# Fitting a helical minibinder to ribonuclease VapC

How does a small protein grip a surface that is both oily and charged? The target here, ribonuclease VapC from Actinomycetota, offers a largely helical site where leucines, valines and aromatic rings lie among arginines, glutamates and glutamines. A binder has to cover the hydrocarbon without stranding the polar groups away from water.

Target sequence: MTTAAQTRPVLVDTNVASYMLVRSGEQRALWSEHLLGRVLVIAVQTRVELLALPLTNNWGERKANRLVETLEGLPVVPVDVEVQQRYVALSAWGRRTGHAIGQPAQVADRWIAATALAHDLELATQDGHFDGIPDLKRLPAV

Starting binder, 71 residues: DDDDDDDDDDDDFRKFYKILLKAIEEWMKIFKSMYKLMKSSGFDDEEDIEDLKADYKKFKKLYEEIKKKLQ

Co-folded model of the target and the binder:
């Protein structure tokens, strides 16, 4: 009847993706447990941010290329018209309500939230900037 | 055996830079599409436009820096 094949992918934000793909320790163990059995996807902007990590952290060549290989296996959710429309709506809603997602500094988070909303995906994050956004499904659920 | 050493000299960072440049190009195309959408749909509030422009400029600067590394 219902199978794991019908479980929607989980959109991971840049921090959670970093814990799963790059870092080790307690945060990686925690998120591996939260995300057990789930297919992970990232937003387009998250891919760019992850690929920039070797430059911002001054990584060596082998570590940078290992990241590239890991990201080749990580699906990216495209930015279609619905994602773009959700982005604009979040900006307007955030400015109207005073929510953090409407602030200029939160462009990256706004793209991530828009992607999750447009594709009805759970968002794996520990960032409070996503709290209180209507219809946004958080993982872990609050 | 005969070409392996030459490949090792350049391959590691050049492959990474090429992949990063392509990712930034795809992202910059999204900004252009978004700007067009906002202008044509009337959702072109000045603060939203400035946010997009600032983010675009950041990635364009990074793009040009990486292009120099691939010369």
């Amino acid at each position: 009847m219902t199978t794991a094949a019908q479980t929607r992918p989980v959109l991971v934000d840049t921090n959670v993706a970093s814990y799963m793909l790059v870092r080790s320790g307690e945060q990686r163990a925690l998120w591996s447990e939260h995300l057990l059995g789930r297919v992970l996807v990232i937003a387009v902007q998250t891919r760019v941010e992850l690929l920039a990590l070797p430059l911002t952290n001054n990584w060596g060549e082998r570590k940078a290329n290992r990241l590239v290989e890991t990201l080749e296996g990580l699906p990216v959710v495209p930015v279609d018209v619905e994602v773009q429309q959700r982005y604009v709506a979040l900006s307007a809603w955030g400015r109207r309500t005073g929510h953090a997602i409407g602030q200029p500094a939160q462009v990256a988070d706004r793209w991530i939230a828009a992607t999750a909303l447009a594709h009805d995906l759970e968002l794996a994050t520990q960032d409070g900037h996503f709290d209180g956004i209507p219809d946004l499904k958080r993982l872990p659920a609050v | 055996d005969d070409d392996d050493d030459d490949d090792d000299d350049d391959d590691d960072f050049r492959k990474f830079y090429k992949i990063l440049l392509k990712a930034i190009e795809e992202w910059m195309k999204i900004f252009k599409s978004m700007y067009k959408l906002m202008k044509s749909s009337g959702f072109d509030d000045e603060e939203d436009i400035e946010d997009l422009k600032a983010d675009y400029k950041k990635f364009k600067k990074l793009y040009e820096e990486i292009k120099k590394k691939l010369q």

The binder has two helices joined by a loop. Each variant is compared with the parent, the best design up to that point. All structures and outcomes here come from computer predictions rather than measurements.

## Phe13→Tyr/Ile19→Leu/Leu52→Met

Phe13→Tyr/Ile19→Leu/Leu52→Met is predicted to impair binding. Tyr13 adds hydrogen bonds to the target backbone at Trp59 and Glu61, and Leu19 keeps the isoleucine's partners, but Met52 only grazes VapC's Tyr87. The binder's Trp27 also loses the target's Val48. The lost packing may outweigh the new bonds.

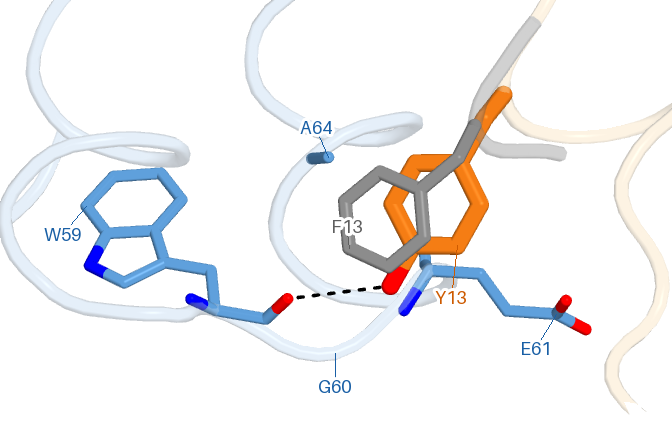
Phe13→Tyr beside Trp59, Gly60, Glu61 and Ala64, with the old side chain gray, the new one orange and the target's residues blue. Here and below, any dashes link polar atoms that lie close in one sampled model; the description keeps to bonds found in a majority of the models.

## Ala23→Pro/Ile66→Ser

With Ala23→Pro/Ile66→Ser, predicted binding is impaired. Pro23 presses on VapC's Arg47 and Leu51, which alanine only brushed, while Ser66 nearly loses the target's Leu55. Proline lacks the backbone NH that a helix relies on, and serine covers little hydrocarbon, so either could be responsible.

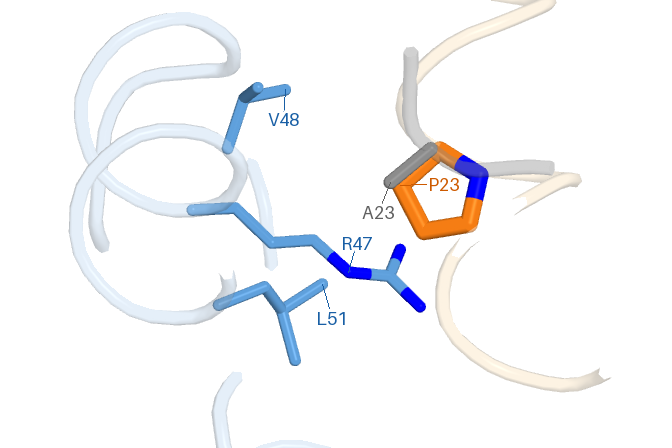
Ala23→Pro near the target's Arg47, Val48 and Leu51.

## Trp27→Thr/Asp51→Tyr

Trp27→Thr/Asp51→Tyr is expected to impair binding. In the first helix, Trp27 spans VapC's Val44, Gln45, Val48 and Trp111; the much smaller threonine keeps only Trp111. In the second, Tyr51 gives up the aspartate's salt bridge to the target's Arg110. Both losses are plausible causes.

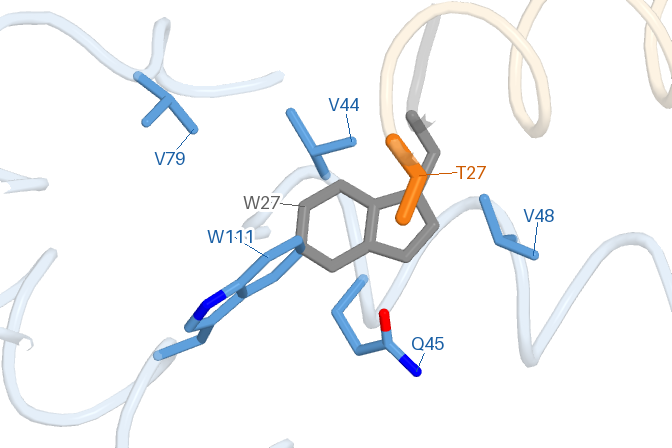
Trp27→Thr with the target's Val44, Gln45, Val48 and Trp111.

## Trp27→Tyr/Leu52→Gln

Trp27→Tyr/Leu52→Gln is predicted to improve binding, and becomes the parent. Tyr27 keeps a ring against VapC's Gln45 and Val48, though it loses Val44 and Trp111. Gln52 rests on the target's Tyr87, as leucine did. The binder's Asp48 trades its salt bridge with VapC's Arg95 for a hydrogen bond to Tyr87. These contacts do not readily explain the gain.

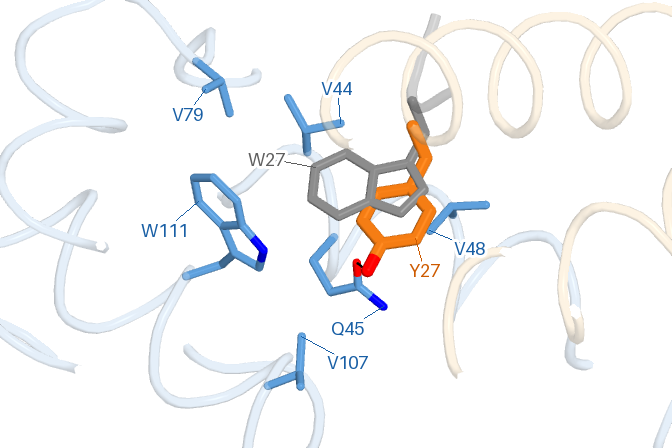
Trp27→Tyr among the target's Val44, Gln45, Val48 and Trp111.

## Phe13→Tyr/Leu20→Glu

The pair Phe13→Tyr/Leu20→Glu is predicted to impair binding severely. Leu20 covers VapC's Leu51 and Leu55, whereas glutamate keeps only Leu51 and brings a charge to an oily patch. Shedding water from that carboxylate is probably costly. Tyr13 gains the target's Leu55 and Ala64, but having now appeared in two impaired variants, it may share the blame.

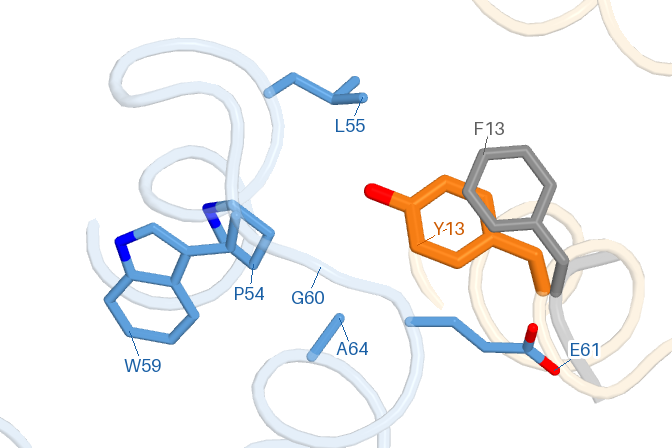
Phe13→Tyr near the target's Leu55, Glu61 and Ala64.

## Gln52→Leu/Leu62→Met

Gln52→Leu/Leu62→Met leaves predicted binding essentially unchanged, so the parent stays. Leu52 adds VapC's Trp111 to its Tyr87 contact, and the longer Met62 settles on the target's Ala52 and Leu55. Restoring leucine at no evident cost hints that Tyr27 drove the earlier gain, although Met62 could mask a loss.

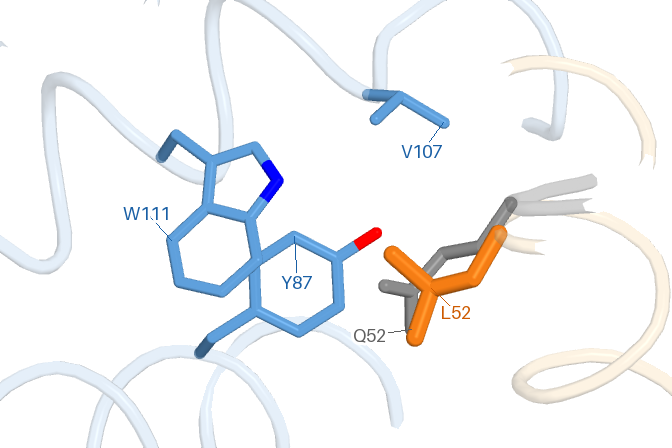
Gln52→Leu beside the target's Tyr87, Val107 and Trp111.

## Ile19→Val/Ala23→Met

For Ile19→Val/Ala23→Met, the prediction is sharply impaired binding. The shorter Val19 keeps VapC's Val68 but loses Leu51. Met23 leans on the target's Arg47 and Leu51, where alanine touched Val48. As with proline, a larger residue at 23 may hold the helix away from the surface.

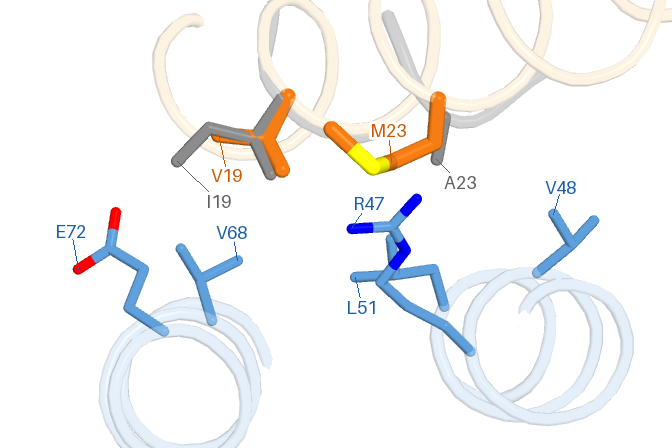
Ile19→Val/Ala23→Met with the target's Arg47, Val48, Leu51 and Val68.

## Phe31→Leu/Asp55→Glu/Phe59→Trp

Phe31→Leu/Asp55→Glu/Phe59→Trp is predicted to improve binding, and all three substitutions carry forward. In the second helix, Trp59 extends the phenylalanine's contact with VapC's Val48 to Glu49 and Ala52. Glu55, one carbon longer than aspartate, rests on the target's Val107, and Leu31 just reaches Trp111. Broader coverage probably helps, though no one substitution can be credited.

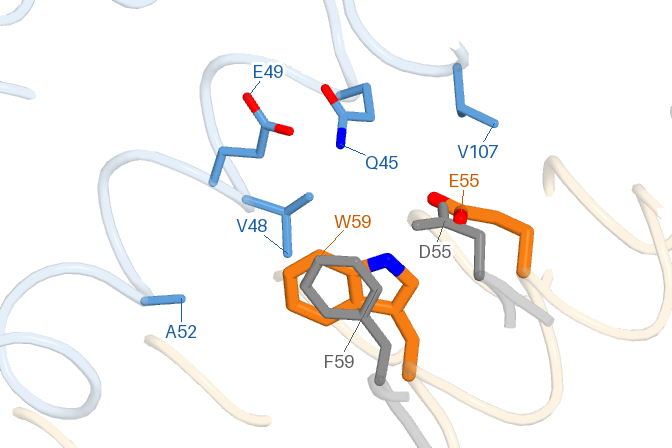
Phe59→Trp and Asp55→Glu against the target's Val48, Glu49, Ala52 and Val107.

## Asp5→Thr/Gln71→Ser

Asp5→Thr/Gln71→Ser makes no clear difference to predicted binding and is not kept. Both positions lie near the binder's ends, with no lasting target contact before or after.

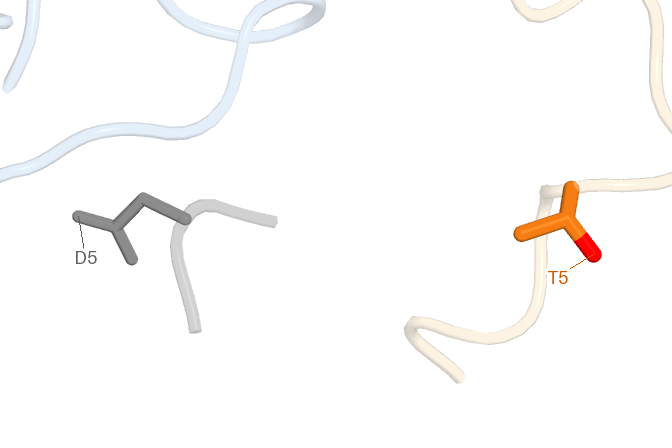
Asp5→Thr, with the old binder laid onto the new pose and no target residue close enough to draw.

## Asp45→Gln/Asp48→Trp

After Asp45→Gln/Asp48→Trp, predicted binding holds steady, and the parent stands. Both aspartates, in and just after the loop, lose their salt bridges to VapC's Arg95. Gln45 makes no stable contact, but Trp48 lies across the target's Val88, Ser91 and Arg95. Its broad ring may make up for the lost charge pairing.

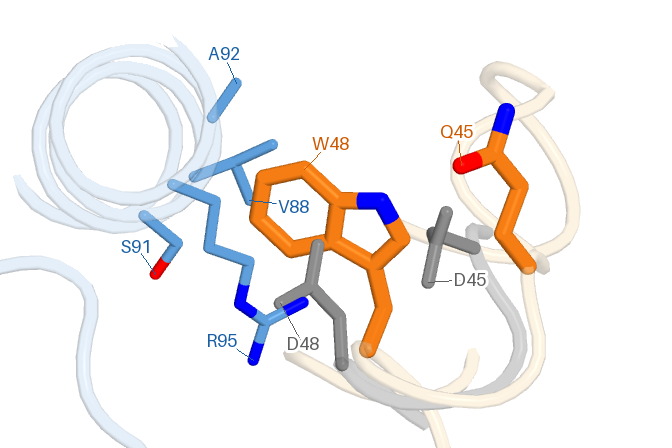
Asp48→Trp and Asp45→Gln near the target's Val88, Ser91 and Arg95.

## Ile30→Leu/Gln52→Tyr

Ile30→Leu/Gln52→Tyr is predicted to be neutral and is set aside. Leu30 keeps VapC's Val79 and Trp111 but loses Val44, and Tyr52 drops the hydrogen bond that Gln52 makes to the target's Tyr87 in this parent. Neither lost contact seems essential.

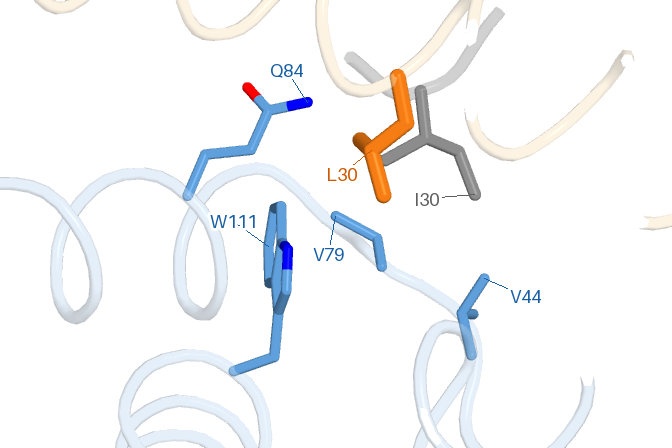
Ile30→Leu with the target's Val44, Val79 and Trp111.

## Ile24→Phe/Leu31→Tyr

Ile24→Phe/Leu31→Tyr is expected to impair binding greatly. Phe24 meets VapC's Val48, as isoleucine did, while Tyr31 rests on the target's Val107 instead of skimming Trp111. The binder's Asp48 loses its salt bridge to Arg95. These shifts hardly explain so large a drop, though the rigid rings may fit poorly.

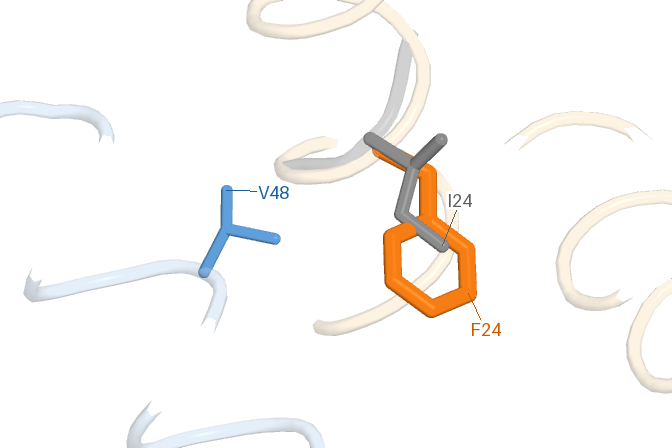
Ile24→Phe beside the target's Val48.

## Asp7→Gly/Leu31→Ser/Glu47→Asp

Asp7→Gly/Leu31→Ser/Glu47→Asp is predicted to impair binding. In this parent, Glu47 forms a salt bridge with VapC's Arg95, which the shorter aspartate loses. Ser31 gives up a light touch on the target's Trp111, and position 7 stays off the interface. All three new residues also favor helices less, another possible cost.

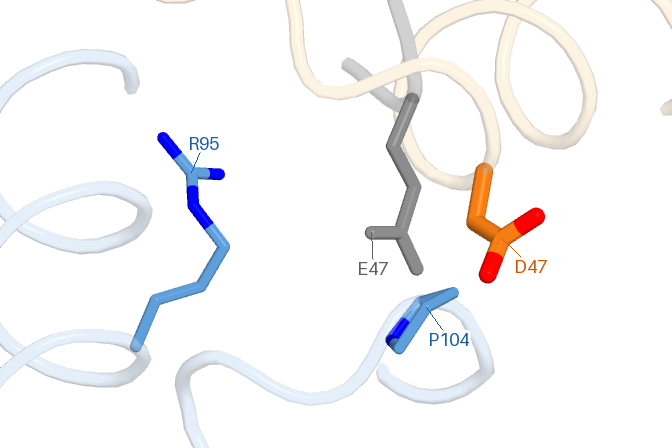
Glu47→Asp near the target's Arg95 and Pro104.

## Ala23→Leu/Glu47→Trp

With Ala23→Leu/Glu47→Trp, binding is predicted to be impaired. Leu23 presses on VapC's Arg47 and Leu51, as proline and methionine did, again suggesting crowding. Trp47 exchanges the salt bridge with the target's Arg95 for contact with Pro104. That could contribute, although other variants lose bridges to Arg95 without predicted harm.

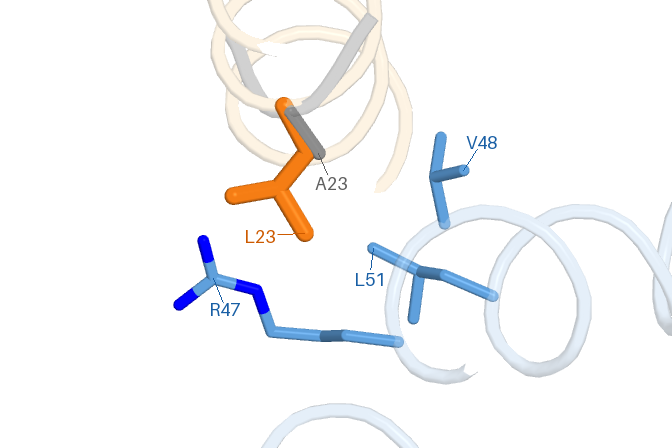
Ala23→Leu against the target's Arg47, Val48 and Leu51.

## Phe13→Ser/Phe16→Tyr

Phe13→Ser/Phe16→Tyr has little effect on predicted binding and is not adopted. Ser13 hydrogen-bonds to VapC's Glu61, so a ring seems unnecessary there. Tyr16 keeps the phenylalanine's hold on the target's Pro54, Leu55, Ala64 and Val68, and replaces packing on Leu51 with a hydrogen bond to its backbone.

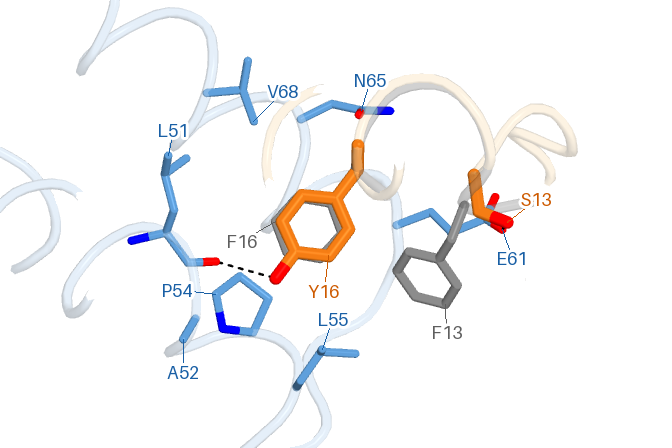
Phe16→Tyr and Phe13→Ser with the target's Leu51, Pro54, Leu55, Glu61 and Val68.

## Asp5→Ile/Ile30→Val/Phe43→Ile

Under Asp5→Ile/Ile30→Val/Phe43→Ile, predicted binding stays level, and the parent remains. Ile5 is away from the interface, and Ile43 takes over the loop's contact with VapC's Val88. Val30 loses the target's Val44, which the binder's Tyr27 picks up, perhaps compensating.

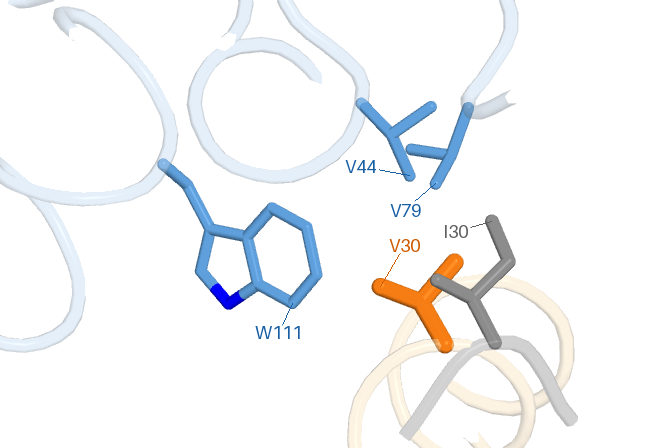
Ile30→Val near the target's Val44, Val79 and Trp111.

## Phe16→His/Asp45→Tyr

Phe16→His/Asp45→Tyr is predicted to leave binding much as it is, and is not kept. His16 covers less of VapC than phenylalanine, but retains Pro54 and Val68 and hydrogen-bonds to the backbone of Leu51. Tyr45 swaps its salt bridge for packing on the target's Val88 and Ala92. A polar ring appears acceptable at 16 when it finds a partner.

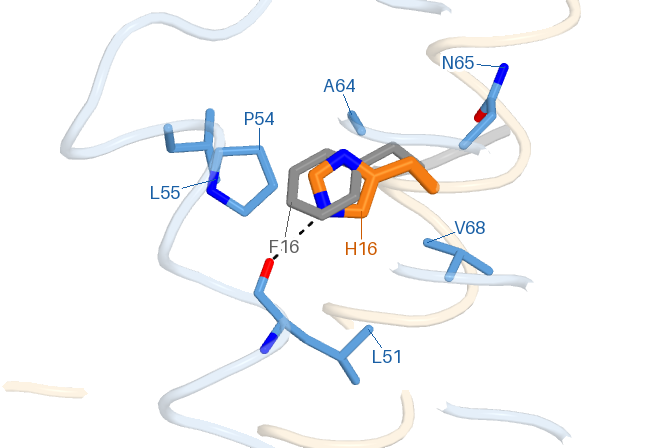
Phe16→His among the target's Leu51, Pro54, Leu55 and Val68.

## Phe16→Ala/Ile24→Gln/Leu62→Thr

The combination Phe16→Ala/Ile24→Gln/Leu62→Thr is predicted to impair binding markedly. Ala16 vacates the patch that the ring covered, only brushing VapC's Asn65 and Val68. Gln24 nearly loses the target's Val48, and Thr62 loses a faint contact with Leu55. Stripping hydrocarbon from all three places is the likely cause.

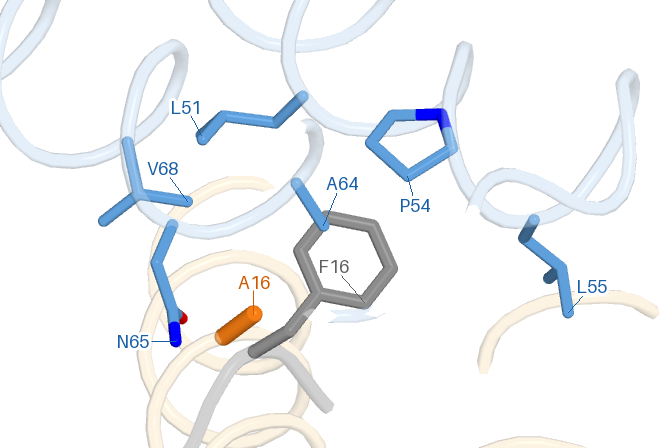
Phe16→Ala with the target's Leu51, Pro54, Leu55, Asn65 and Val68.

## Ile30→Ala/Leu37→Tyr

Ile30→Ala/Leu37→Tyr is predicted to improve binding, and both substitutions are kept. Where leucine touched only VapC's Gln84, Tyr37 also spreads over Val81, Gln85 and Val88. Ala30 keeps only the target's Trp111, but the binder's Tyr27 gains Val44, its Leu31 settles on Trp111, and its Asp51 hydrogen-bonds to the backbone of VapC's Ala105. The smaller residue may let the helix seat better while the ring extends the interface.

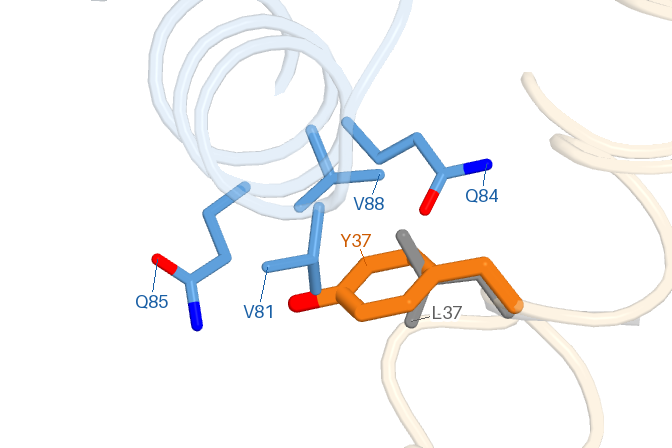
Leu37→Tyr against the target's Val81, Gln84, Gln85 and Val88.

## The resulting design

The best design combines Trp27→Tyr/Ile30→Ala/Phe31→Leu/Leu37→Tyr/Leu52→Gln/Asp55→Glu/Phe59→Trp. It is predicted to bind far better than the starting design, with a confidently modelled interface.

Final sequence: DDDDDDDDDDDDFRKFYKILLKAIEEYMKALKSMYKYMKSSGFDDEEDIEDQKAEYKKWKKLYEEIKKKLQ

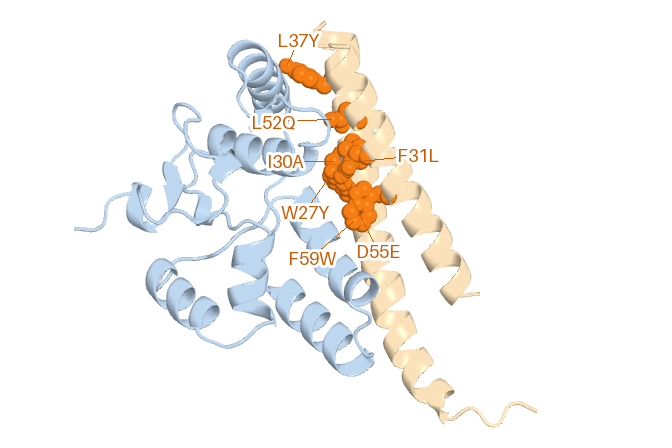
The final complex, with the target pale blue, the binder pale orange and the side chains that differ from the start as orange spheres.

## What VapC wants from a binder

Because the substitutions came in groups, preferences at single positions are inferences. The predictions favor a hydrophobic stripe along the first helix. Over VapC's Leu51, Pro54, Leu55 and Val68, that means a ring at binder position 16 (Phe, Tyr or His), isoleucine at 19 and leucine at 20. Around the target's Val48 and Trp111, they favor Ile24, Tyr27 and Leu31, with small alanines at 23 and 30. Broad rings at 37 and 59 extend the coverage toward VapC's Val81 and Ala52, respectively.

At the polar edge, the favored design pairs Asp51 with the target's Arg110 and keeps acidic residues near Arg95, although those at 45 and 48 appear replaceable. Position 52 and the binder's ends look tolerant.

The predictions argue against anything larger than alanine at 23, a charge at 20, small side chains at 16 or 27, and extra bulk at 24 or 31. Variants with tyrosine at 13 or without Glu47 also fare worse. Overall, they favor nonpolar side chains sized to the space available, with the charges kept around the rim.